Client: The target is a BFN domain-containing protein from Planctomycetota: MMIEMVLSRIVTSDKRETQLIWLKEREGERSFAILIGPCEARAIEYHIKKFPTPRPLTHDLLASVITELNCQLERIEITELKNGIYFARLIIRQDGEVVEVDSRPSDAIALALRHNSPIFCAEKVIEEAAQFP

My starting design is an 81-residue minibinder: QKKKKLSKSEKKDLLLMTEFIEEILEEELEESGGSSEEELEEVLKDIYYDNYIASFDEDGTVTEAISYEELLQLIKDYRNQ

The predicted pose of the binder on its target:
Amino acid sequence: MMIEMVLSRIVTSDKRETQLIWLKEREGERSFAILIGPCEARAIEYHIKKFPTPRPLTHDLLASVITELNCQLERIEITELKNGIYFARLIIRQDGEVVEVDSRPSDAIALALRHNSPIFCAEKVIEEAAQFP
Amino acid sequence: QKKKKLSKSEKKDLLLMTEFIEEILEEELEESGGSSEEELEEVLKDIYYDNYIASFDEDGTVTEAISYEELLQLIKDYRNQ
């Protein structure tokens, strides 16, 4: 079962290689954190802050490629948690067909924010993530 | 009304954030050799203003960010466990 999620918190640091984001159920109380890299964290932070850049960031470019190819990012899905690693996919509509693209959650979220696409998570992932103190 | 009883999940989220910031703080204090509360607060203040910390409601609207004073209290409580 897929549960709609929202980005609920971000913590970034120039001093660390890994950063933190949290996803929370849109209509519930469950949440969990994901460790992400600095590039994806910057992409998320800059989008949220509406920080202007003179040239597109990588995730701006990816979002534009989807649009310019006349595709629609319908949603992203976080599908698995294996050995501490979260797996996601992009659900892209092209000419009435659905194309699924493997992705890190960090990249998928950065794109979803740019496209205002909903974020979904498999309930099993939420349950597995809750087992970490 | 802004303040609600924290759920189990919200408490866990705050703890993870506190642990993340504490790790940075410990590394900075070890490099400086400082151990006084004054040095801790000075370093934590630098970390707070150098990092991006934001929270959001279910609609994606930025909610009140954690204040420096709240972060300091979380760190102090964490260190006293």

Where does it sit?

Consultant: The binder's first strand pairs with the target strand running through S8, I10 and T12, near a target helix bearing E45, I48 and K49. The binder's first helix lies across target V11, L20 and W22, reaching the loop with K15 and R16. All structures here come from modelling, and the binding effects are predicted by evaluating those models, not measured.

Client: What does K12H+D57E do?

Consultant: It is predicted to weaken binding. In the binder's helix, K12 hydrogen-bonds to the backbone of target A129 and F132, while the shorter histidine finds no stable partner. Loop residue 57 loses its faint touch on target V6, and the neighboring E58 and D59 let go of target R26. Either mutation could be responsible.

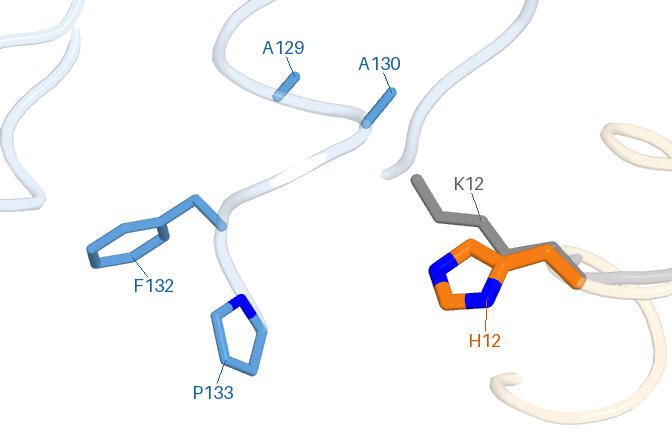
K12H near target A129, F132 and P133, with the old side chain gray, the new one orange and target residues blue. Dashes in these pictures mark polar contacts in a single prediction; the discussion ignores those that don't recur across predictions.

Client: How about S55E in the strand?

Consultant: Computed binding goes up. Serine hydrogen-bonds to target R9, whereas glutamate lies against that arginine and forms a salt bridge. The added reach and opposite charge probably explain the gain. This becomes the best design so far.

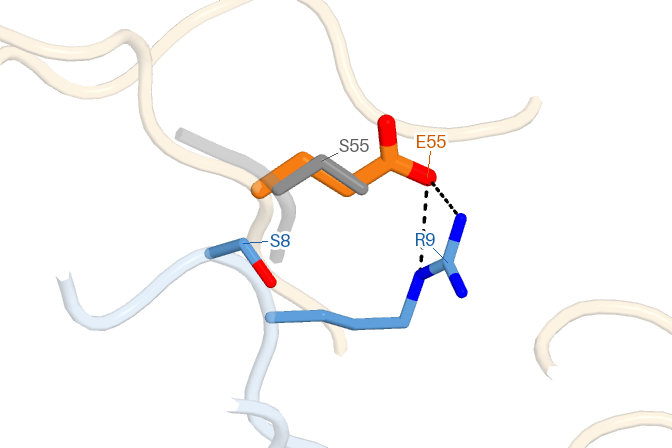
S55E beside target S8 and R9.

Client: And D13E+A54K on top of that?

Consultant: The predicted effect is strongly negative. Binder D13 normally hydrogen-bonds to target W22 and S31, and A54 pairs with the backbone of target I10. The mutant has no reliable modelled placement, so I can't describe new contacts or single out either mutation. Both are dropped.

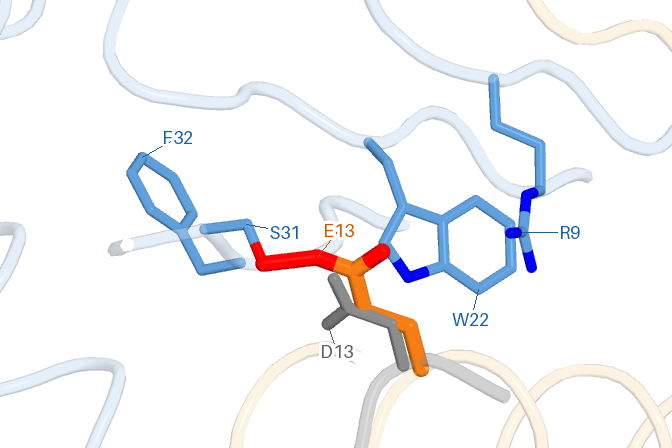
D13E with target R9, W22, S31 and F32.

Client: What happens with D13T+Y52N?

Consultant: The pair is predicted to diminish binding. T13 rests on target W22 but lacks the aspartate's hydrogen bonds. In the strand, N52 keeps a backbone bond to target T12 but gives up the tyrosine's packing on target I10, E45 and K49. Both losses may matter, and neither mutation stays.

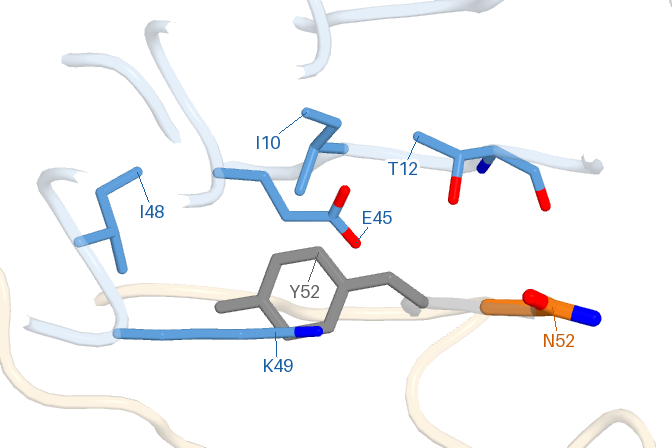
Y52N among target I10, T12, E45, I48 and K49.

Client: What about Y52I?

Consultant: Computed binding is essentially unchanged. Isoleucine preserves the backbone bonds to target T12 and contact with target E45, but leaves target I10 and K49. A new hydrogen bond from binder N51 to the backbone of target D14 may compensate. The best design so far keeps tyrosine.

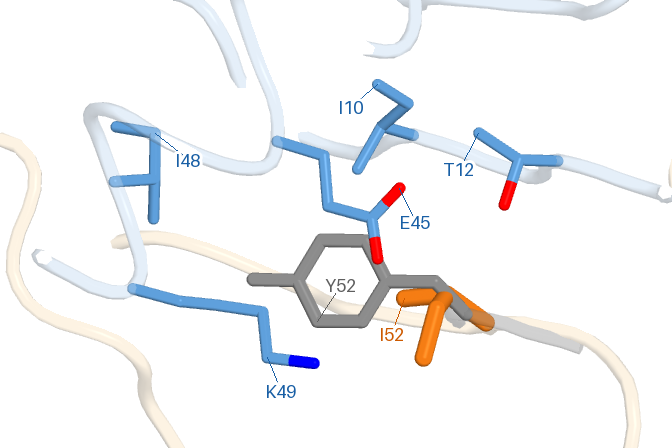
Y52I with target I10, T12, E45, I48 and K49.

Client: What does A65P bring?

Consultant: It is predicted to boost binding, and it is carried forward. Neither alanine nor proline at this binder loop position touches the target consistently, so contacts don't explain the gain. Proline might stiffen the loop in a useful shape.

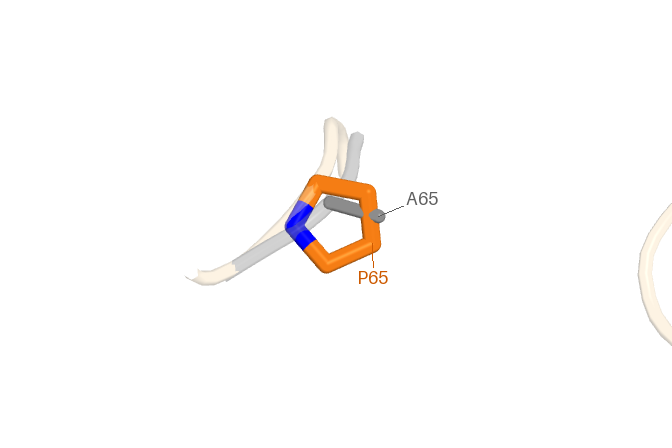
A65P, with no target residue close enough to be drawn.

Client: And Y52I with that proline in place?

Consultant: Here computed binding goes down, so tyrosine stays. I52 only grazes target I10 and V11, without the tyrosine's backbone bond to target T12 or its packing on the target helix. Binder N51, I53 and F56 also lose contacts, suggesting a loosened strand. The same mutation can fare differently in a slightly different binder.

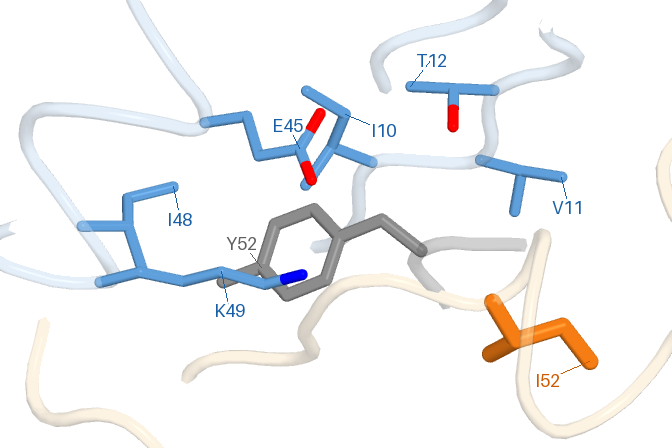
Y52I near target I10, V11, T12, E45, I48 and K49.

Client: How does E58P fare?

Consultant: The predicted effect is negative. In the loop after the binder's strand, proline retains the backbone hydrogen bond to target R26, but binder D59 loses its salt bridge to that arginine. The rigid ring may hold D59 out of position. This round leaves E58 in place.

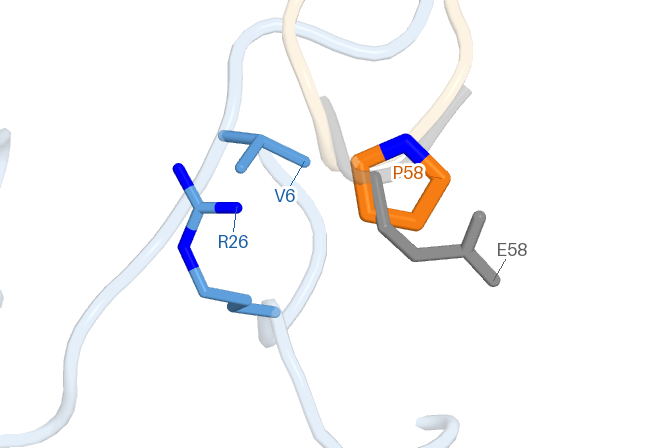
E58P beside target V6 and R26.

Client: And F56L+E58P?

Consultant: Predicted binding is about level with the best design so far, so neither is adopted. In the strand, leucine keeps the phenylalanine's backbone bond to target S8 and packing on target L7, S8 and I48, while leaving target R9 and I10. Binder D59 again loses its salt bridge. Since E58P alone does worse, leucine appears to offset its cost.

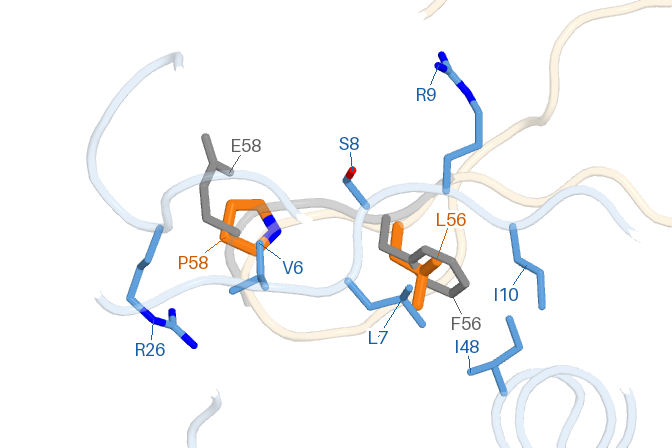
F56L+E58P with target V6, L7, S8, R9, I10, R26 and I48.

Client: What does the Y52D round show?

Consultant: It is predicted to weaken binding and is set aside. Aspartate stays paired with target T12 but loses the ring's packing on target I10, E45 and K49, and binder N51 comes away from target T12 and S13. A short, charged side chain probably covers this patch poorly.

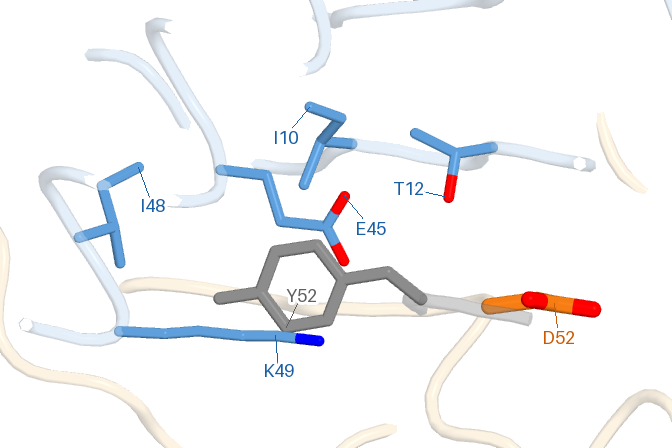
Y52D among target I10, T12, E45, I48 and K49.

Client: What about F56L+E58Q?

Consultant: Together they are predicted to strengthen binding, giving a new best design so far. L56 again sits on target L7, S8 and I48, and Q58 maintains the backbone bond to target R26. An unfavorable approach between binder E10 and target E29 also disappears. Beside leucine, glutamine does better than proline, perhaps because it leaves the loop freer.

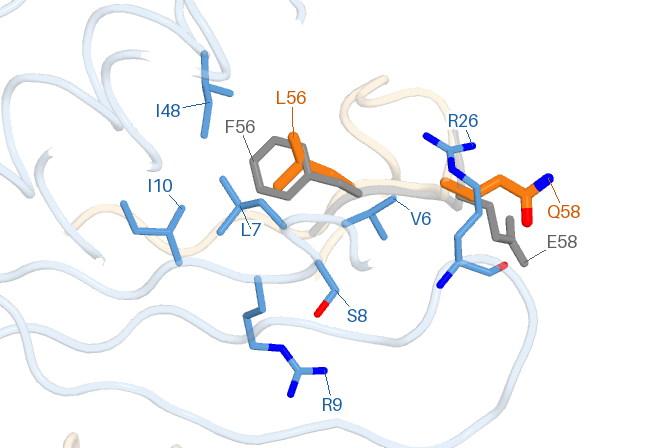
F56L+E58Q with target V6, L7, S8, R9, I10, R26 and I48.

Client: How does D13G+E55I turn out?

Consultant: Computed binding goes down sharply, and both are discarded. Glycine loses the hydrogen bonds to target W22 and S31, and isoleucine cannot form a salt bridge with target R9. I55 instead takes up contacts typical of binder position 56, including the backbone bond to target S8, which suggests the strand has slipped. The two effects can't be separated.

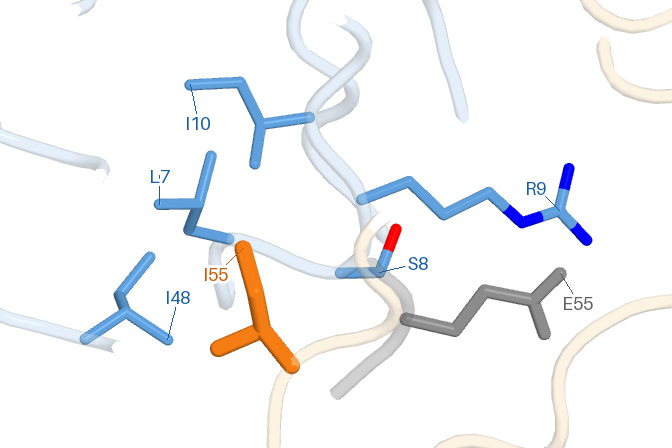
E55I near target L7, S8, R9, I10 and I48.

Client: And L16P+N51T+Y52I?

Consultant: The predicted effect is positive, and all three are carried forward. In the binder's helix, P16 settles against target L20, W22 and A33, which leucine only brushes. Binder D13 and L14 gain contacts with target R9, while binder K12 leaves the target's tail. Loop residue T51 loses the asparagine's hydrogen bond to target S13, and I52 holds target T12 and E45 but not I10 or K49. Proline usually disrupts helices, yet may reseat this one, though no variant isolates it.

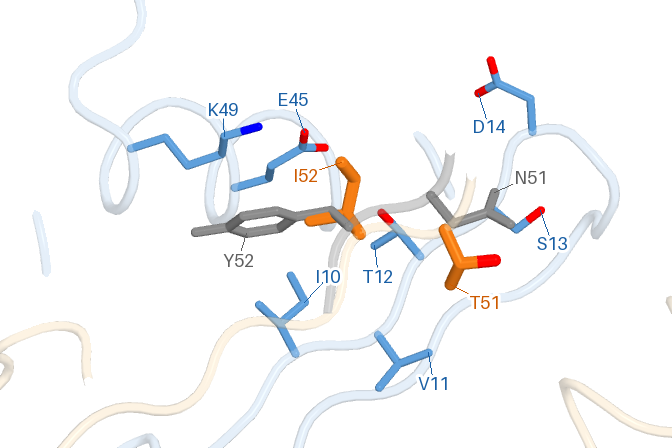
Y52I and N51T with target I10, V11, T12, S13, D14, E45 and K49.

Client: What comes of I52Y+A54I?

Consultant: Computed binding barely moves, so the best design so far stands. Tyrosine makes the same contacts as isoleucine, with target T12 and E45. I54 keeps the backbone pairing with target I10 and adds packing on target I10 and K49. The extra bulk seems tolerated but brings no net gain in this combination.

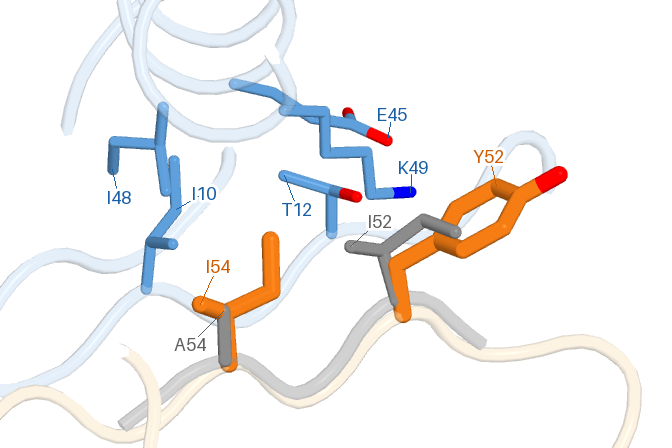
I52Y+A54I among target I10, T12, E45, I48 and K49.

Client: What about E23S+V62E?

Consultant: The predicted effect is neutral, and neither is kept. In the binder's helix, S23 trades a salt bridge with target R16 for hydrogen bonds, while binder E27 picks up a salt bridge to that arginine. In the loop, E62 packs on target I48, which valine hardly reaches, and pairs with the charge of target K49. Gains and losses may cancel.

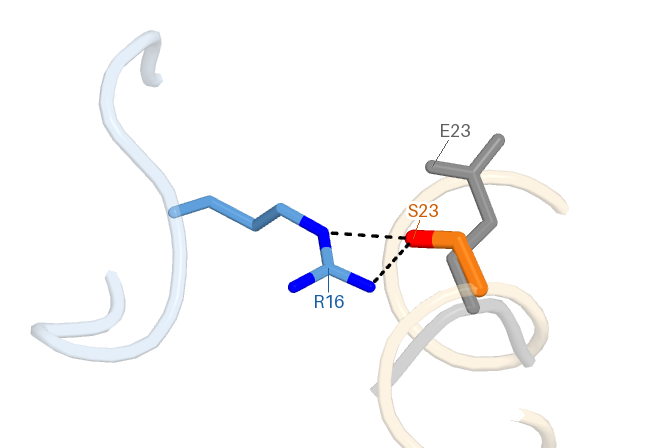
E23S beside target R16.

Client: What does F20V do?

Consultant: It is predicted to diminish binding greatly, so phenylalanine stays. From the binder's helix, the ring spreads across target V11, T12, S13, R16 and L20, while valine reaches only target T18. As a lone mutation, this is good evidence that the pocket needs a large side chain.

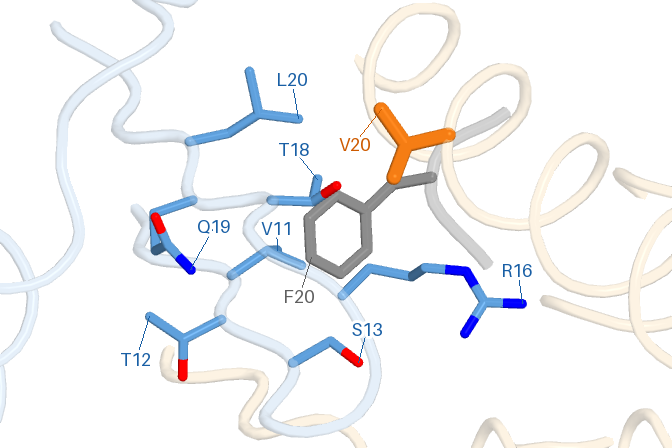
F20V with target V11, T12, S13, R16, T18, Q19 and L20.

Client: And D13T+P16M+A54Y?

Consultant: Computed binding goes down steeply, and none is retained. T13 keeps a backbone bond to target W22 but loses the salt bridge to target R9 and the side-chain hydrogen bonds to target W22 and S31. M16 touches target A33 but no longer L20 or W22. Y54 adds packing on target I10, E45 and K49, apparently without making up the difference. No single mutation can be blamed.

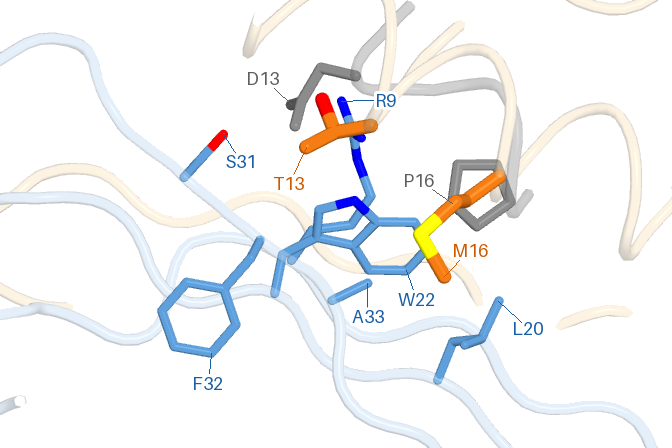
D13T and P16M near target R9, L20, W22, S31, F32 and A33.

Client: Which design is best overall?

Consultant: The one carrying L16P+N51T+Y52I+S55E+F56L+E58Q+A65P: QKKKKLSKSEKKDLLPMTEFIEEILEEELEESGGSSEEELEEVLKDIYYDTIIAELDQDGTVTEPISYEELLQLIKDYRNQ

It is predicted to bind far more strongly than the start, and its interface is modelled with confidence.

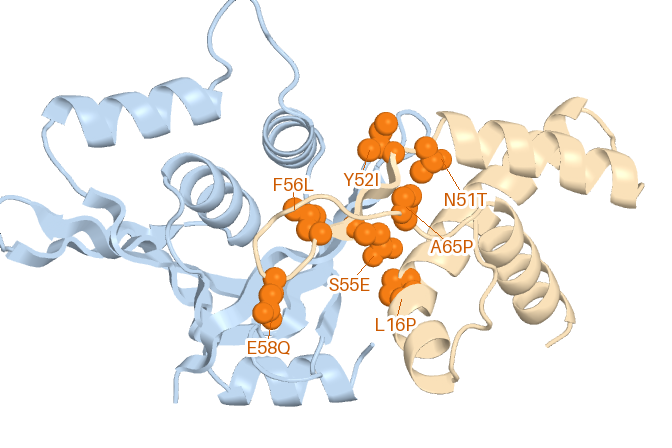
The final complex, with the target pale blue, the binder pale orange and side chains that differ from the start as orange spheres.

Client: So what does this target want from a binder?

Consultant: The predictions favor a paired strand alongside a closely packed helix. On the binder's strand, positions 52, 54 and 56 make backbone bonds to target T12, I10 and S8. Position 52 suits tyrosine or, depending on context, isoleucine. Leucine serves at 56, and glutamate at 55 complements target R9. In the loops, glutamine at 58 and proline at 65 do well.

On the binder's helix, they favor a large aromatic at 20, compact P16 against target L20, W22 and A33, and M17 on target V11 and W22. Aspartate at 13 ties together target R9, W22 and S31, and every variant replacing it does worse, though always alongside other mutations. Acidic residues at binder 23 and 28 meet target R16 and K15, with some latitude at 23.

The predictions argue against shrinking binder F20, replacing D13, putting short polar side chains at 52 or placing proline at 58. They also give no reason to add bulk at 54 merely to make more contact.